# Reading a nanobody's interface with alpha-amylase

The target is a vertebrate alpha-amylase, possibly a single domain of it: MVSLFQTGDNGSNQVAFGRGNRGFIIINNDDWALSSTLQTGLPAGTYCDVISGDKVNGNCTGLKVNVGSDGKAHFCISNSAEDPFIAIHADSKL

The starting binder is a nanobody: DVQLVESGGGLVQPGGSLRLSCAASGDGFIVLRFGWYRQAPGKQRELVATILILGKINYADSVKGRFTISRDNAKNTVYLQMNSLRPEDTAVYYCNAHVLSGNFRAGYYWGQGTLVTVSS

Predicted complex (target, then binder):
């Protein structure tokens, strides 16, 4: 069962939500590019985006997301992407 | 794993309408994006329409104004209402889903297809 902290389709077309300290997903449902620094609630480190790839042999086959010591990460998501999502999880940390 | 089952295909005259459905079933998941694709004999599979989890929709130019995609998130089902059908819409229509499981594993799944024939 997936717990959602916030979802919004009324007046909010770029949304993010986490699931405790285990996962974080961000969705660009807008006609504008997303460029935001967000609190992920995850430990500092580099995470593989599970939407664009996998963690394989200590490397990401897709996008990397850097979570700072403050738990924040910067996200860029084009509004023209076929899959305008980024998702990271504790198990996708390098 | 997730299974996609399309339904609603059939034979229809030009100018007619059909409504396709595709239900996603399986263990704990959300569907981030549903898509409808089609493949006519001798042609490459082409995108028809997509709908994202929060409702953003994109259509191929060839179907704008005639086709409407929608989704029911409670049923994990996507629909394609096809109006003003033309012989060139004849194809096998495939449902596609990009999903995220509860353990944050991504997956792409395809249905088996449903045939739509537009002919006099």

The site combines hydrophobic strand residues, including target Val15, Ile25 and Phe85, with polar loops bearing target Asn29, Asp31 and Asp83. All three of the nanobody's binding loops, CDR1 to CDR3, reach it. Numbering is sequential along each chain, not an antibody scheme, and residues are the binder's unless marked as the target's.

Every structure and binding effect here is inferred by computation, not observed. Each candidate is built on the best design so far and compared with it, beginning with the starting nanobody.

## The CDR3 tip and CDR2

Would you expect L100N, G102E and F104L to help this binder engage the target? Leu100 grazes a hydrophobic patch, Gly102's backbone hydrogen-bonds to target Arg19, and Phe104 rests against target Gly23, Phe24, Ala87 and His89. No, they should hinder engagement severely. The candidate has no reliable placement, so its contacts are unknown, but shrinking Phe104 and making position 100 polar may both cost hydrophobic contact.

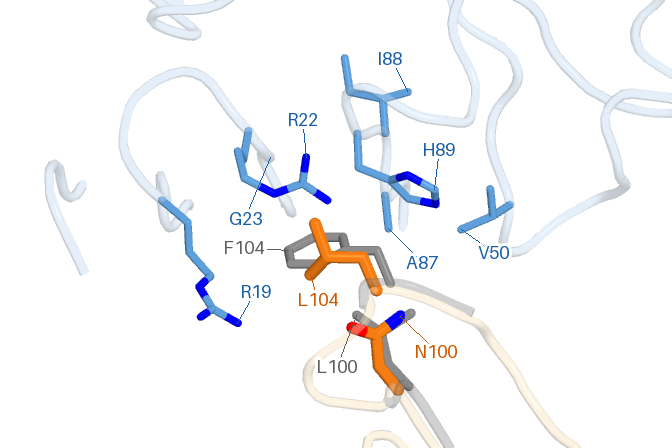
F104L and L100N near target Arg19, Gly23, Ala87 and His89, with old side chains gray, new ones orange and target residues blue. Only one of the repeated predictions is pictured each time, with dashes for its possible hydrogen bonds; the text follows the consensus of the predictions, so the two can differ.

Do K56F, G102K and A106V improve predicted binding? Lys56 forms a salt bridge with target Asp31 and hydrogen bonds to target Asn29, Asp30 and Asn79. Gly102 meets target Arg19, and Ala106 brushes target Val50 and Ile51. No, binding is predicted to be far worse, with no dependable pose. Phenylalanine cannot supply lysine's charge, and Lys102 might repel the arginine.

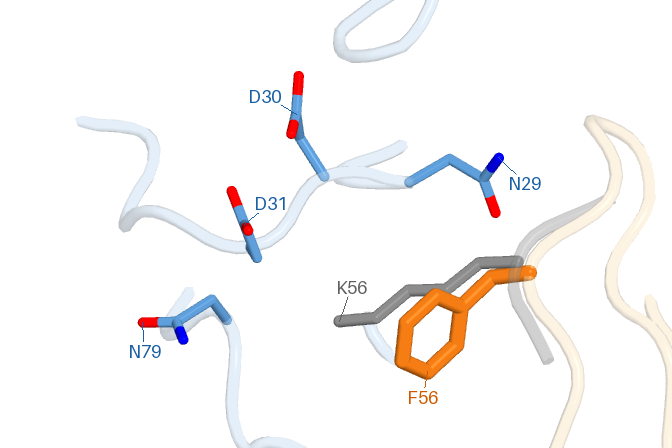
K56F beside target Asn29, Asp30, Asp31 and Asn79.

Do L52V, I53M and L100A give better predicted affinity? Leu52 leans on target Pro84, Ile53 skims target Ile27, and Leu100 lightly meets target Ile25, Val50, Ile51 and Ala87. No, modelled affinity is much poorer, and the pose is uncertain. All the replacements are nonpolar, so lost reach or altered shape may be the problem.

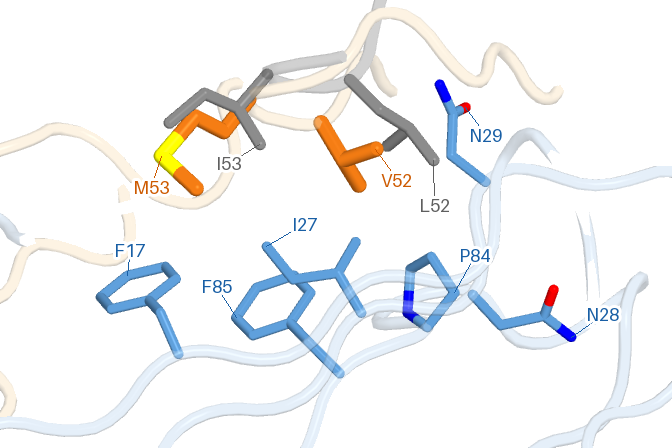
L52V and I53M near target Ile27, Asn29 and Pro84.

Do L52G, I57T and G102D confer improved recognition? Leu52 covers target Pro84, Ile57 has no lasting contact, and Gly102 bonds to target Arg19. No, predicted recognition worsens sharply, leaving no trustworthy pose. Glycine removes the side chain facing the proline and may loosen CDR2.

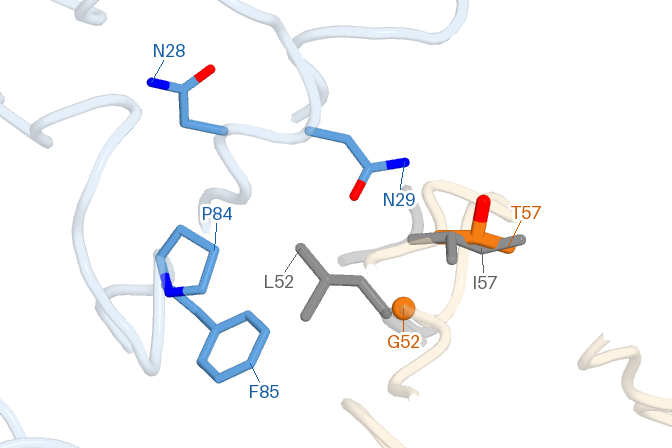
L52G and I57T, with target Asn29, Pro84 and Phe85.

What would you predict for complex formation with K56V, L100Y and Y108N? Lys56 engages the target's acidic loop, Leu100 just reaches the hydrophobic patch, and Tyr108 makes no steady contact. Complex formation is predicted to be strongly disfavored, without a settled arrangement. Valine cannot pair with target Asp31, and tyrosine may crowd position 100.

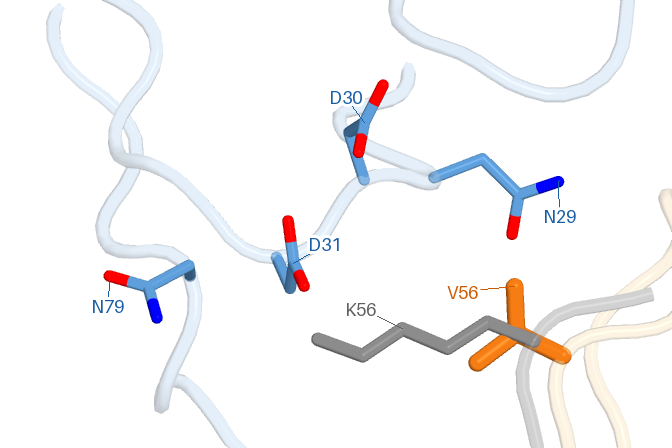
K56V beside target Asn29, Asp30, Asp31 and Asn79.

## CDR3 along the target's strands

Would you expect V31T, H98F and G102D to help engagement? Val31 has no regular contact, His98 touches and hydrogen-bonds to target Asp83, and Gly102 bonds to target Arg19. No, predicted engagement is about the same, and the substitutions are not kept.

Phe98 gives up the hydrogen bond but lies against target Ile51, Asp83 and Phe85. Asp102 keeps the backbone bond and adds a salt bridge to target Arg19, while Thr31 stays unengaged. Phe104 gains target Ile88, and Arg33 loses target Phe85. The gains and losses may simply cancel.

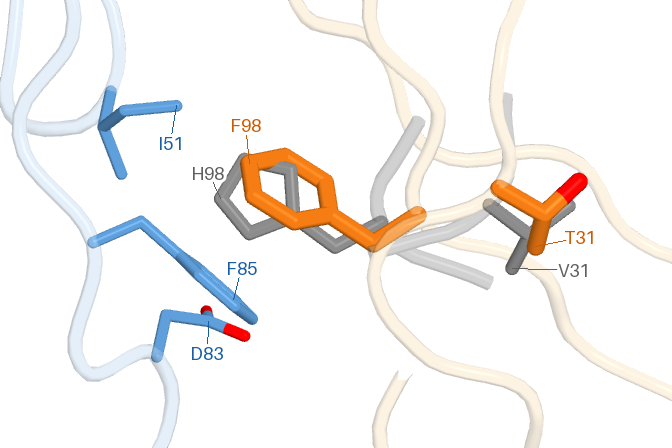
H98F and V31T, with target Ile51, Asp83 and Phe85.

Do L54W, L100V and F104L improve predicted binding? Leu54 contacts target Val15 and Asn29, also bonding to the latter through its backbone. Leu100 grazes the hydrophobic patch, and Phe104 lies across the strands. No, they make predicted binding far worse, and no convincing pose emerges. Tryptophan may be too bulky at 54, and leucine too small at 104.

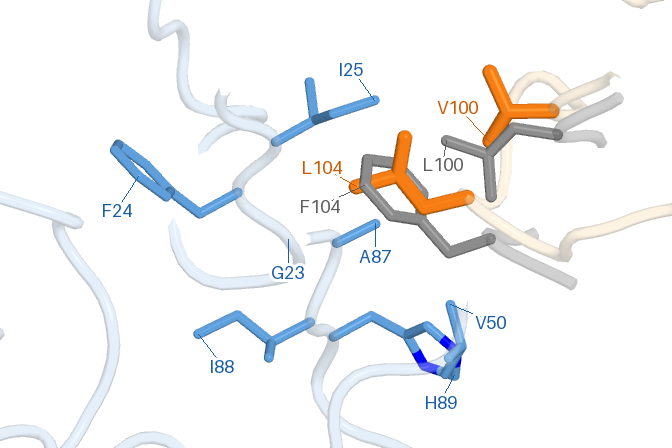
F104L and L100V near target Phe24, Ile25, Ala87 and His89.

Do L52D, L100I and N103V give better modelled affinity? Leu52 sits on target Pro84, while Leu100 and Asn103 touch the target only faintly, the latter at target His89. No, predicted affinity is far poorer, with placement unresolved. Aspartate puts a charge against a nonpolar ring near acidic target residues, a plausible penalty.

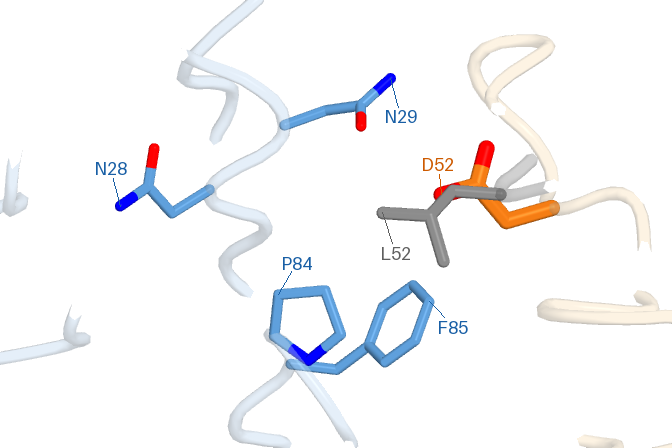
L52D near target Asn29, Pro84 and Phe85.

## CDR2 and its neighboring loops

Do L32P, I53F and K56R confer improved recognition? Leu32 nestles against target Ile25 and Phe85, Ile53 brushes target Ile27, and Lys56 pairs with target Asp31. No, predicted recognition worsens, and the pose is unreliable. Proline may distort CDR1. Arginine keeps the positive charge, but with these companions its own effect cannot be read.

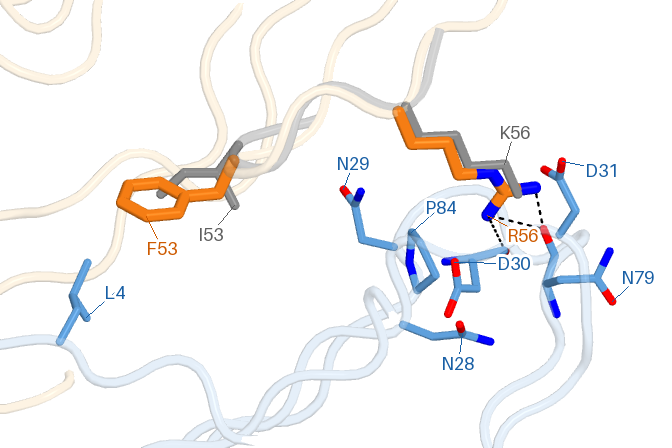
K56R and I53F near target Asn29, Asp30, Asp31 and Asn79.

How should L52G, G102D and N103G affect complex formation? Leu52 contacts target Pro84, Gly102 bonds to target Arg19, and Asn103 skims target His89. Complex formation is predicted to be disfavored, with no firm pose. Since G102D appeared in a neutral candidate, suspicion falls more on the new glycines, which remove side chains and add flexibility.

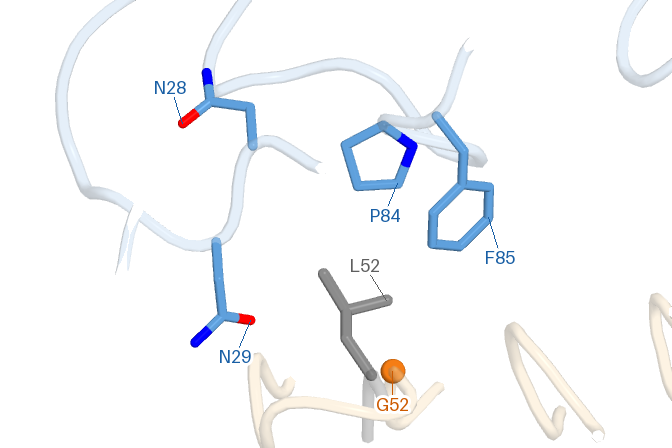
L52G near target Asn29, Pro84 and Phe85.

Would you expect I53E, K56H and A106I to help engagement? Ile53 and Ala106 make glancing hydrophobic contacts, and Lys56 reaches into the loop around target Asp31. No, they should hinder it greatly, and the binder cannot be placed with confidence. Histidine is shorter than lysine and mostly uncharged, while glutamate seems a poor partner for target Ile27.

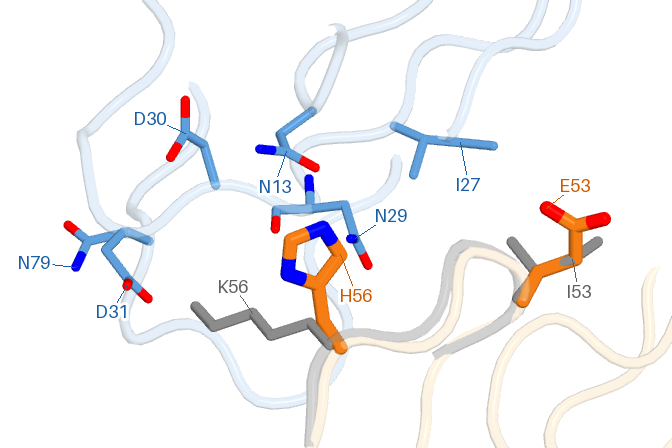
K56H and I53E laid onto the earlier design's pose, near target Ile27, Asn29, Asp31 and Asn79.

Do L32M, L54V and Y108I improve predicted binding? Leu32 meets target Ile25 and Phe85, Leu54 meets target Val15 and Asn29, and Tyr108 has no stable partner. No, modelled binding is much worse, with the pose in doubt. These fairly mild changes suggest that the leucines' shapes matter, though neither is tested alone.

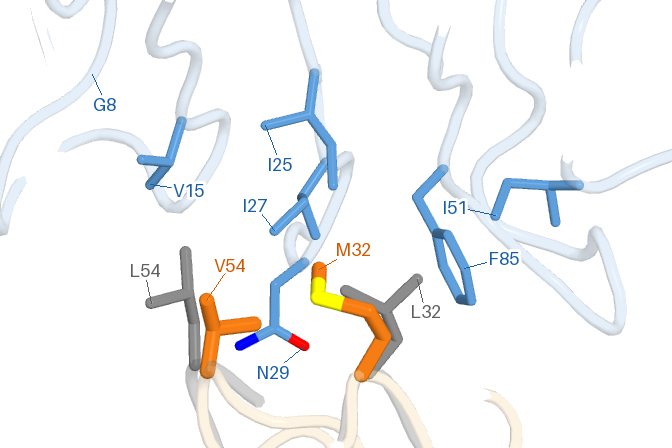
L54V and L32M near target Val15, Ile25, Asn29 and Phe85.

## The CDR3 loop and the edges of the site

Do L100S, F104L and Y108L give better predicted affinity? Leu100 borders the hydrophobic patch, Phe104 spans target Phe24, Ala87 and His89, and Tyr108 holds no steady contact. No, expected affinity is far poorer, and no credible pose is found. Every candidate changing Leu100 fares badly, so it may support the loop despite its light contacts, although other substitutions always accompany it.

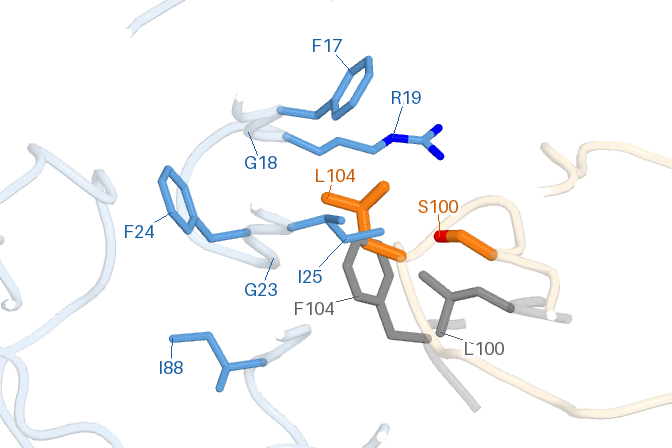
F104L and L100S near target Arg19, Gly23, Phe24 and Ile25.

Do H98F, G102D and Y108D confer improved recognition? His98 hydrogen-bonds to target Asp83, Gly102's backbone bonds to target Arg19, and Tyr108 lacks a consistent partner. Yes, predicted recognition improves, and this becomes the best design so far.

Phe98 contacts target Ile51 and Asp83, and Asp102 trades the backbone bond for side-chain contact and a salt bridge with target Arg19. Phe104 adds target Ile88, while Arg33 loses target Phe85 and Lys56 loses its salt bridge. The neutral candidate shared H98F and G102D but had V31T instead of Y108D. Neither Thr31 nor Asp108 steadily touches the target, so contacts at those positions do not explain the difference.

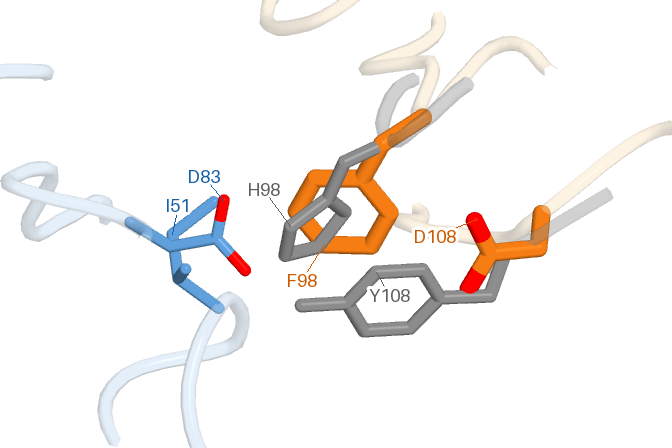
H98F and Y108D, with target Ile51 and Asp83.

With those substitutions carried forward, how should I30L, I57T and G107A affect complex formation? Ile30 grazes target Met1 and Ile25, while Ile57 and Gly107 have no lasting contacts. Complex formation is predicted to be favored, making this the best design so far.

Leu30 settles against target Phe17, and Thr57 and Ala107 remain unengaged. Leu52 gains target Asn29 and Leu54 gains target Asn13, while Lys56 loses its backbone bond to target Asn29. Leucine's different branching may suit the aromatic ring, but no substitution can be credited alone. I57T's presence here also makes L52G the likelier liability in their earlier pairing.

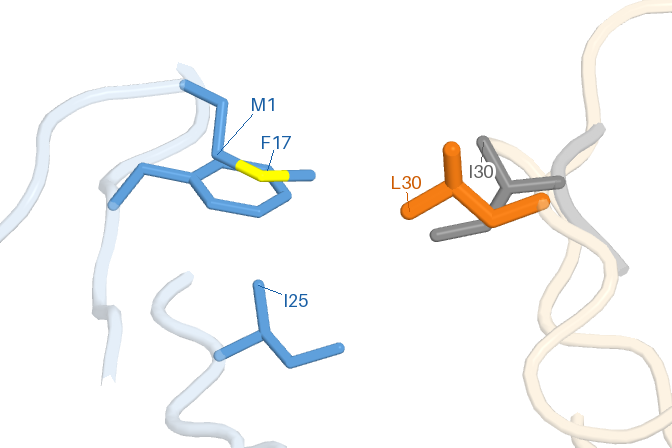
I30L near target Met1, Phe17 and Ile25.

Would you expect adding I53N, G55T and F104Q to help engagement? Ile53 now rests on target Ile27, Gly55 brushes target Asn29, and Phe104 fits among target Arg19, Gly23, Phe24, Val50, Ala87, Ile88 and His89. No, they should hinder engagement severely, and no reliable pose remains. Polar amides probably suit these largely nonpolar contacts poorly, and threonine may strain the loop at 55.

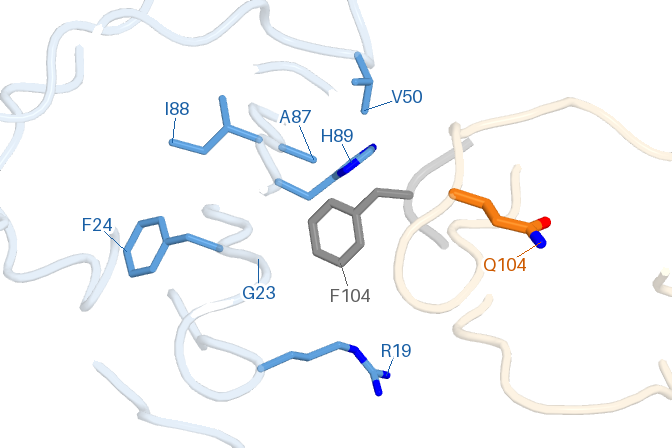
F104Q among target Arg19, Phe24, Val50, Ala87, Ile88 and His89.

## The whole interface

The overall best carries I30L, I57T, H98F, G102D, G107A and Y108D. It is predicted to bind far better than the starting nanobody, with moderate confidence in the interface.

Its sequence is: DVQLVESGGGLVQPGGSLRLSCAASGDGFLVLRFGWYRQAPGKQRELVATILILGKTNYADSVKGRFTISRDNAKNTVYLQMNSLRPEDTAVYYCNAFVLSDNFRAADYWGQGTLVTVSS

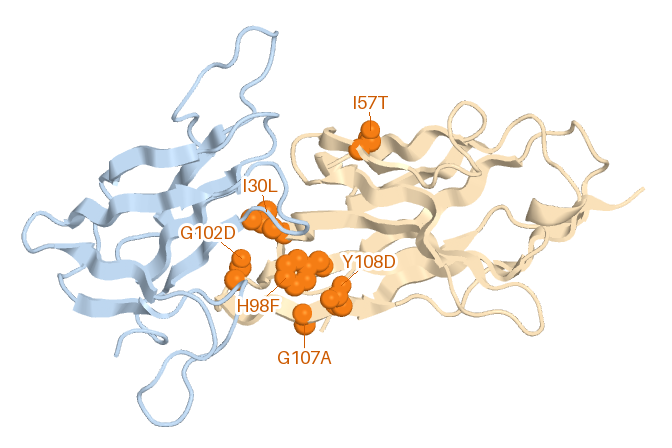
The final complex, with the target pale blue, the binder pale orange and side chains that differ from the start as orange spheres.

The predictions favor an aromatic Phe104 across the target's strands and Phe98 beside target Ile51 and Asp83. They favor aliphatic side chains nearby: Leu30 on target Phe17, Leu32 on target Phe85, Leu52 on target Pro84, Ile53 on target Ile27 and Leu54 on target Val15 and Asn29.

Positive charges suit the target's acidic loops. Arg33 pairs with target Asp83, and Lys56 again pairs with target Asp31 in the final model. Aspartate is acceptable at 102, though its bridge to target Arg19 is not among the final contacts.

Because substitutions come in groups, the cautions are inferences. The predictions favor keeping Leu100 and Lys56, avoiding smaller or polar residues at 52 and 104, and preserving the shapes of Leu32, Ile53 and Leu54, where even nonpolar replacements appear only in poorer candidates.